# Mutating a nanobody against a staphylococcal metalloregulator

A phenylalanine lies next to the end of the target chain, the only one in a site where helices and loops bring aliphatic and charged side chains together. The target was a metalloregulator from Staphylococcus, possibly a single domain of it, and the binder was a 121-residue nanobody.

Target sequence: MLTEEKEDYLKAILTHDGDRSFVSNKTLSQYLNIKPPSVSEMVSRLEKSGYVTTKPYKGVQLSEQGLTYTLDIIKKAPITRIIFN

Starting nanobody: QVQLVESGGRLVQTGGSLRLSCAASGDTSRIYAMGWFRQAPGKEREFVAAIDWIDGSTYYADSVAGRFTISRDNAKNTVALQMNSLKPEDTAIYYCAAEVLTRSLTFTPYWGQGTQVTVSS

The two are predicted to dock like this:
């Protein structure tokens, strides 16, 4: 189970189409209102843990594990998990 | 926006079979599940079957388990519902539904217009 901060990064990556394309660290910095060195550090930690992949000059993308985890936390909203409801 | 078009609903006799189809078009890249609901006259709309787009898991209402099979066509964003051993109680309008992830990270259902299935005694 990841920290709330790590989950916020994964959600931000998904919001910017990181399930199918790379998201720049600049985009994440602006969206999260977090300074670039801190974004780079967190992205590195998420990559080491297998939740994202990075590509020079392209940015960060969710791995299969990262996408699955992020979708699961979104589906587990506080009320109830009901498919199609 | 996602558009769903059902086809295949018709009149069949008890014990018969019928295959429904639903094609999704538009911005289909964020579809994460598709399925079928039905509504009989005077009753609330009820869940019938669904398939998860990521892992392919299938889910069925107890009333149709073992008789209905949901499947998808990987190449066409199309789902099908094979309905066997049909009973008069299966008479309903069948609606295709898709769960789509919005940019605000909420799952929002999209619905087709429905297709009528009538099972005669």
């Amino acid at each position: 189970m990841l920290t709330e901060e790590k989950e916020d990064y994964l959600k931000a990556i998904l919001t910017h189409d990181g399930d199918r394309s790379f998201v720049s660290n600049k985009t994440l910095s602006q969206y999260l209102n977090i300074k670039p060195p801190s974004v780079s550090e967190m992205v590195s930690r998420l990559e080491k843990s297998g939740y994202v992949t990075t590509k020079p000059y392209k940015g960060v993308q969710l791995s299969e594990q990262g996408l699955t985890y992020t979708l699961d936390i979104i589906k587990k909203a506080p009320i109830t998990r009901i498919i199609f409801n | 926006q996602v558009q769903l078009v059902e086809s295949g609903g018709r009149l069949v006799q008890t014990g018969g079979s019928l295959r429904l189809s639903c094609a999704a078009s538009g911005d289909t890249s964020r579809i994460y599940a598709m399925g079928w609901f039905r509504q009989a006259p005077g009753k609330e709309r009820e869940f019938v079957a669904a398939i998860d787009w990521i892992d392919g898991s299938t889910y069925y209402a107890d009333s149709v388990a073992g008789r209905f099979t949901i499947s998808r066509d990987n190449a066409k964003n199309t789902v099908a519902l094979q309905m066997n051993s049909l009973k008069p109680e299966d008479t309903a309008i069948y609606y295709c539904a898709a769960e789509v992830l919005t940019r605000s990270l909420t799952f929002t259902p999209y619905w087709g217009q429905g297709t009528q299935v009538t099972v005669s005694s």

All structures and effects on binding came from a structure prediction model's assessment of the interface, and none was measured. Nanobody residues are numbered sequentially along the chain. Each candidate was built from and compared with the baseline, the best design up to that point. The starting nanobody could not be placed reliably on the target.

## 1. E99N

E99N yielded a binder predicted to grip the target about as firmly as the baseline. The mutation replaced a CDR3 carboxylate with a shorter, neutral amide. Neither design had a dependable pose, so no contacts could be compared, and E99 stayed.

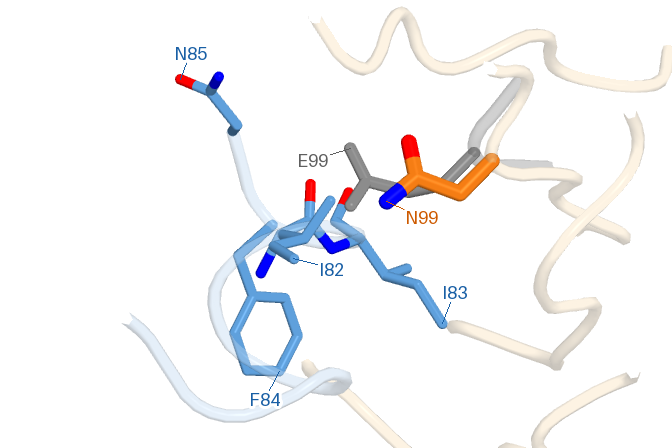
E99N near target I82, I83, F84 and N85, with the old side chain in gray, the new one in orange and target residues in blue. Throughout, dashed lines are the polar contacts of just the one model drawn; the discussion ignores those that don't recur across predictions.

## 2. L105E

Predicted binding of the L105E variant fell below the baseline. Placement was uncertain with either residue. Putting a charge in place of a CDR3 leucine may have removed useful hydrophobic surface, although no contacts could confirm this. The leucine was retained.

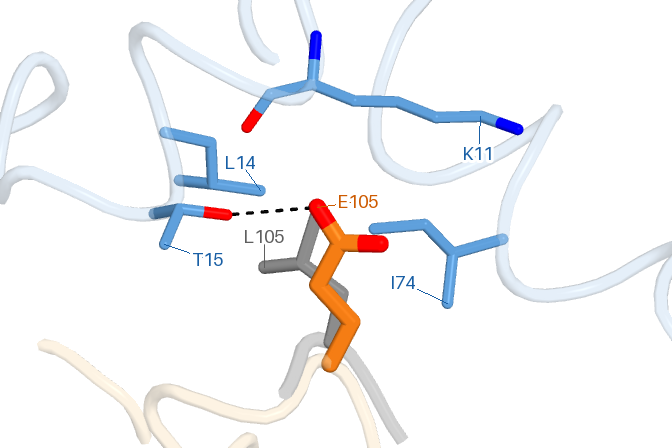
L105E with target K11, L14, T15 and I74.

## 3. S29G

Here S29G kept predicted binding steady. Glycine removed a hydroxyl from CDR1 and allowed its backbone more freedom, but the nanobody still found no settled position. The mutation was not adopted.

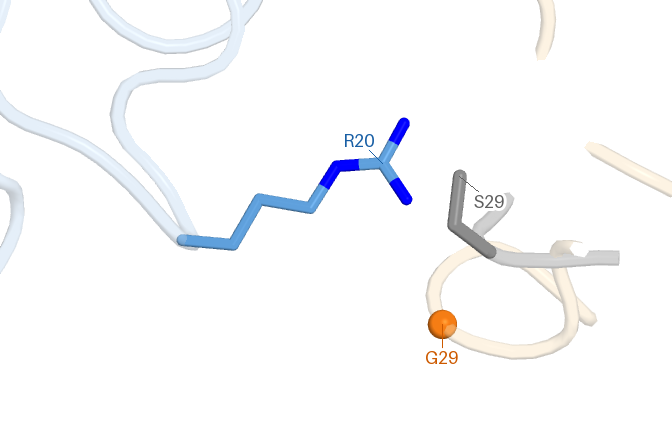
S29G with target R20.

## 4. R30H, Y32I and G35M

On this prediction, R30H, Y32I and G35M together would weaken binding. CDR1 lost a full positive charge and a phenolic ring, and gained bulk where a glycine had been. With no reliable pose before or after, the loss could not be traced to any one mutation, and all were discarded.

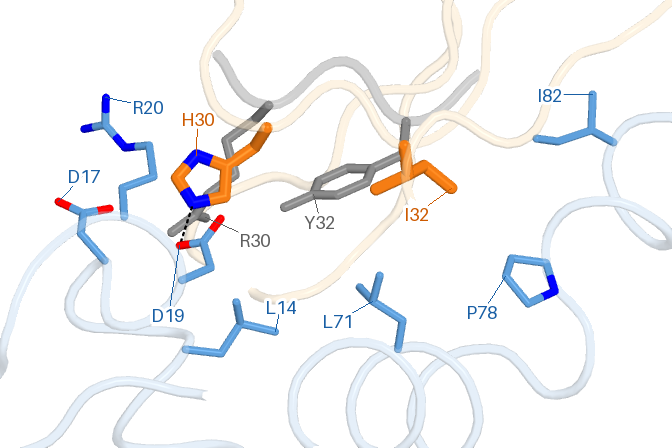
R30H and Y32I with target L14, D17, D19, R20, L71, P78 and I82.

## 5. D52L

With D52L, the nanobody was expected to bind better. A credible pose emerged for the first time, with the new CDR2 leucine resting against target T80 and I83. Aspartate is costly to strip of water beside nonpolar groups, whereas leucine benefits from burial, which plausibly allowed this surface to close against the target. D52L entered the baseline.

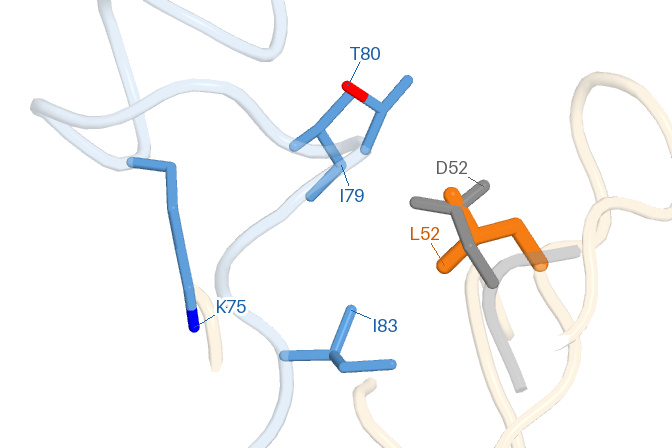
D52L with target K75, I79, T80 and I83.

## 6. S29F

For S29F, the predicted outcome was a loss of affinity. In the baseline, the backbone of binder S29 hydrogen-bonded to target R20; with phenylalanine, the pose became uncertain. Because a backbone bond does not itself require serine, the large ring may have disturbed the shape of CDR1. The neutral result for glycine was compatible with a need for small size, although it predated any stable pose. S29 was kept.

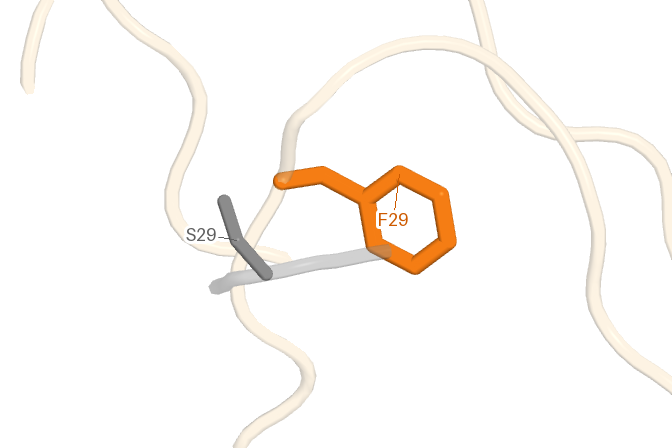
S29F, with the variant laid onto the earlier design's pose and no target residue close enough to draw.

## 7. L101F

L101F produced a binder predicted to hold the target more firmly. The CDR3 leucine had touched only target L14, whereas phenylalanine also reached D19, L67 and L71. The broad ring appeared to suit this leucine-rich surface by bridging separate helices.

The pose shifted as well. Binder D27 gained a salt bridge to target R20, binder Y32 settled against K75, and the backbone of binder R103 hydrogen-bonded to T15. In exchange, binder R30 lost its hydrogen bond to the L14 backbone, Y32 lost its bond to D19, and L52 left T80. The improvement therefore probably reflected the whole rearrangement as well as the ring's own packing. L101F was carried forward.

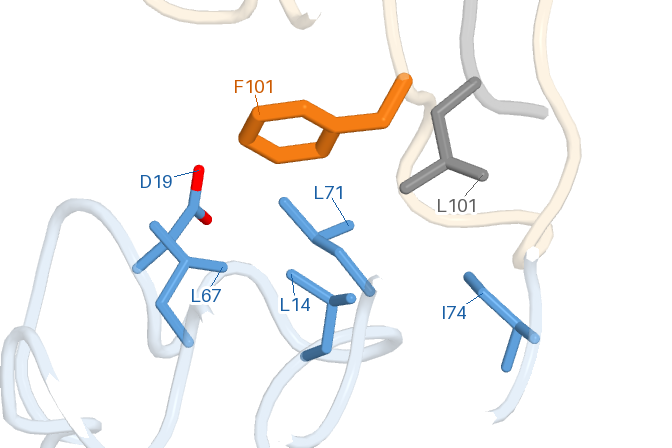
L101F with target L14, D19, L67, L71 and I74.

## 8. T106S

The T106S variant showed parity with the baseline in predicted binding. The CDR3 threonine had no persistent target contact, and serine only grazed target I74. Elsewhere, binder A50 came against target I79, without evident benefit. The threonine's methyl group seemed to matter little, and the baseline was unchanged.

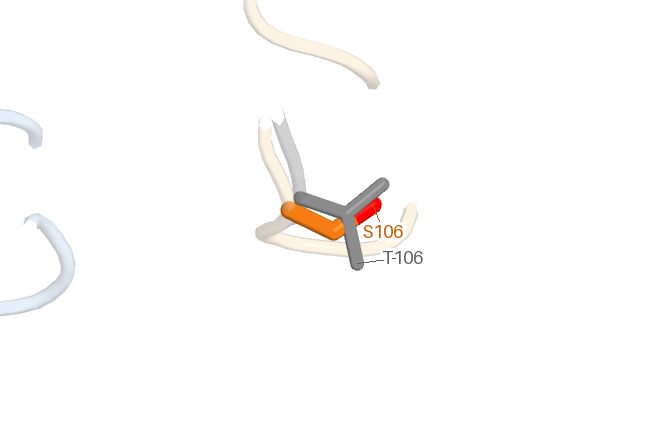
T106S, with no target residue close enough to draw.

## 9. A97E, R103K and F107V

Together, A97E, R103K and F107V sharply lowered predicted binding, and the pose dissolved. Binder A97 had only brushed target I83. R103 had packed against target T15 and D17, formed a salt bridge with D17, and made hydrogen bonds with T15 involving both backbones. F107 had lain against target L71, I74 and K75.

Lysine preserved the charge but not arginine's flat guanidinium group, valine offered much less surface than a ring, and glutamate introduced charge near an isoleucine. Any of these could have contributed, and none was kept.

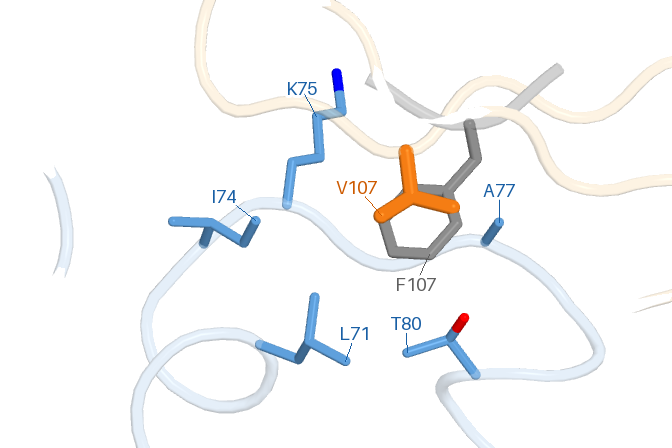
F107V with target L71, I74, K75, A77 and T80.

## 10. I54L

According to the prediction, I54L would leave binding essentially the same. The CDR2 isoleucine packed against target T68, and leucine, which branches farther from the backbone, extended that contact to L67. The wider contact brought no clear advantage, suggesting that either aliphatic shape fitted. The baseline retained I54.

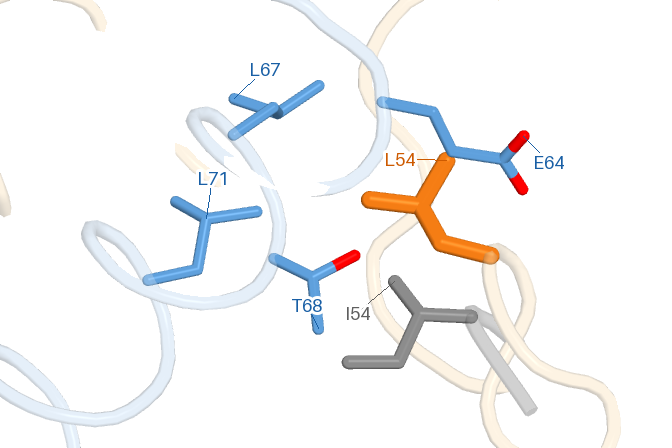
I54L with target E64, L67, T68 and L71.

## 11. L105I

With L105I, the nanobody was expected to bind far worse. Binder L105 had nestled against target K11, L14 and I74, and its isomer left no trustworthy pose. Hydrophobicity alone was evidently insufficient: branching next to the backbone may have spoiled the fit or altered the CDR3 conformation. Together with the earlier glutamate result, this suggested a need for both leucine's shape and its nonpolar character. L105 stayed.

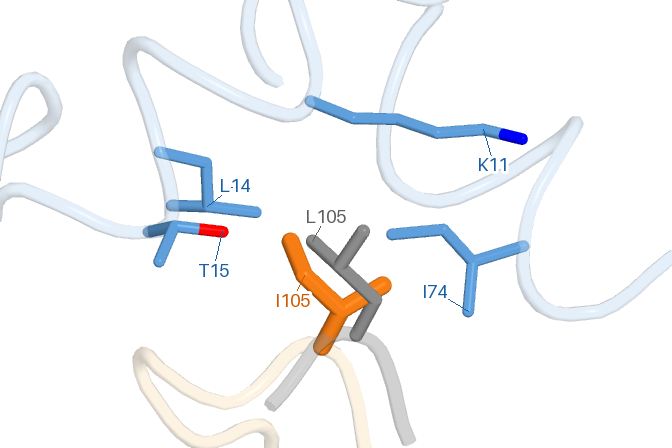
L105I with target K11, L14, T15 and I74.

## 12. A97S

For A97S, the predicted outcome was no appreciable change in affinity. Alanine's faint contact with target I83 disappeared, and serine made no lasting contact of its own. A small polar group thus seemed tolerable at this base of CDR3, but the mutation was not taken up.

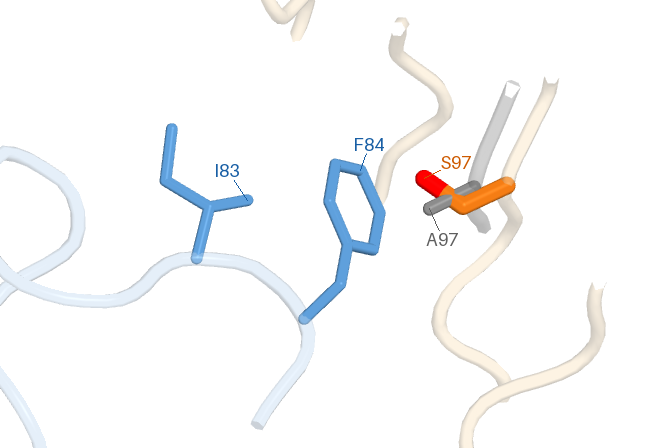
A97S with target I83 and F84.

## 13. I54L, A97S and T108I

Combining I54L, A97S and T108I gave a binder with a firmer predicted grip. Binder L54 again reached target L67 as well as T68, and S97 again lost touch with I83. Neither threonine nor isoleucine at CDR3 position 108 held a steady target contact. Binder A50 gained packing against target I79, but that had also occurred with T106S, to no benefit.

The contacts therefore did not explain the gain. I54L and A97S had each been neutral, but T108I was never tested alone, so its effect could not be separated from that of the combination. All three joined the baseline.

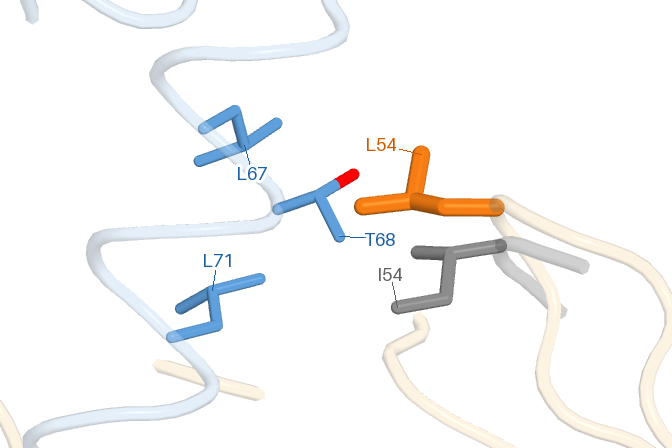
I54L with target L67, T68 and L71.

## 14. F107L

The F107L variant showed a large loss in predicted binding. The phenylalanine had covered target L71, I74 and K75, and with leucine the nanobody could no longer be placed with confidence. A flat ring can lie across both aliphatic residues and the hydrocarbon stem of a lysine, a span that the smaller leucine probably could not match. F107 was retained.

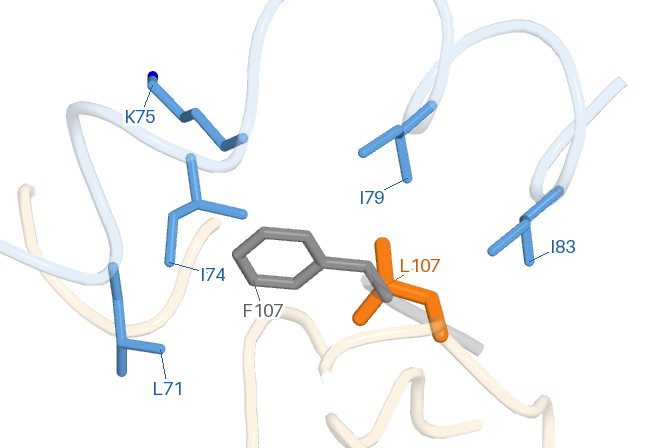
F107L with target L71, I74, K75, I79 and I83.

## 15. Y32R, F101L and S104D

Here Y32R, F101L and S104D greatly reduced predicted binding and left no defined pose. Binder Y32 had packed against target L71, K75 and I79, and F101 against L14, D19, L67 and L71, while S104 had no regular partner.

The candidate removed two rings from around target L71, put a positive charge where it might repel K75, and added an acid to CDR3. Reversing the favorable L101F probably cost something, but leucine had supported a pose earlier, and the individual effects were unresolved. The set was rejected.

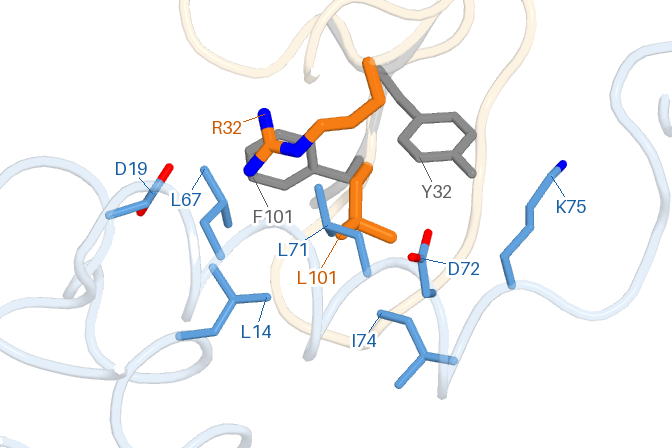
Y32R and F101L, with the variant laid onto the earlier design's pose beside target L14, D19, L67, L71, D72, I74 and K75.

## 16. F107E

On this prediction, F107E would make binding much weaker. The ring's packing against target L71, I74 and K75 was lost along with any convincing pose. Glutamate could in principle pair with K75, but it would be poorly suited to burial against the neighboring aliphatic residues. As with leucine, the likeliest explanation was the missing aromatic surface, and F107 remained.

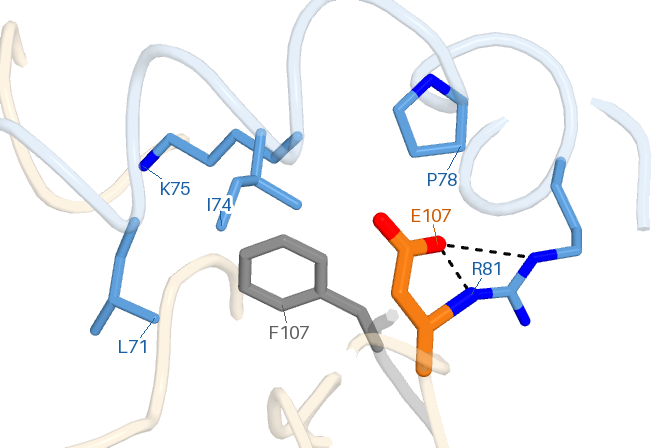
F107E with target L71, I74, K75, P78 and R81.

## The resulting design

The best design was candidate 13, carrying D52L, I54L, A97S, L101F and T108I. Its predicted binding was far better than that of the starting nanobody, although the modelled interface was only moderately confident.

Final nanobody: QVQLVESGGRLVQTGGSLRLSCAASGDTSRIYAMGWFRQAPGKEREFVAAILWLDGSTYYADSVAGRFTISRDNAKNTVALQMNSLKPEDTAIYYCSAEVFTRSLTFIPYWGQGTQVTVSS

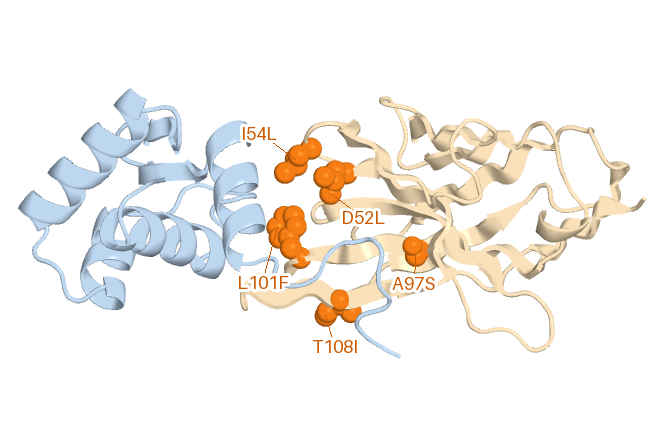
The final complex, with the target in pale blue, the binder in pale orange and side chains that differ from the start as orange spheres.

## What the target asked of a binder

The predictions favored a hydrophobic core over target L14, L67, L71 and I74, supplied by phenylalanine at binder positions 101 and 107 and leucine at 105. Binder Y32 extended this core toward target K75 and I79. Leucine was preferred to aspartate at position 52, which finally joined binder A50 and Y59 around target I79, while either leucine or isoleucine served at 54. Binder F47 met target T80, F37 and W111 met I82, and P109 met the phenylalanine near the chain's end, F84, although these binder positions were never varied.

Complementary charges bordered the core. Binder D27 paired with target R20, E99 with K75, R103 with D17, and R30 with D17 and D19, despite lying near the like-charged R20. Binder S29 hydrogen-bonded to R20, and R103 to T15. The individual value of these polar contacts was not established.

Serine was tolerated at binder positions 97 and 106. The predictions argued against a bulky ring at 29, a smaller aliphatic or acidic residue at 107, and an acid or even the closely related isoleucine at 105.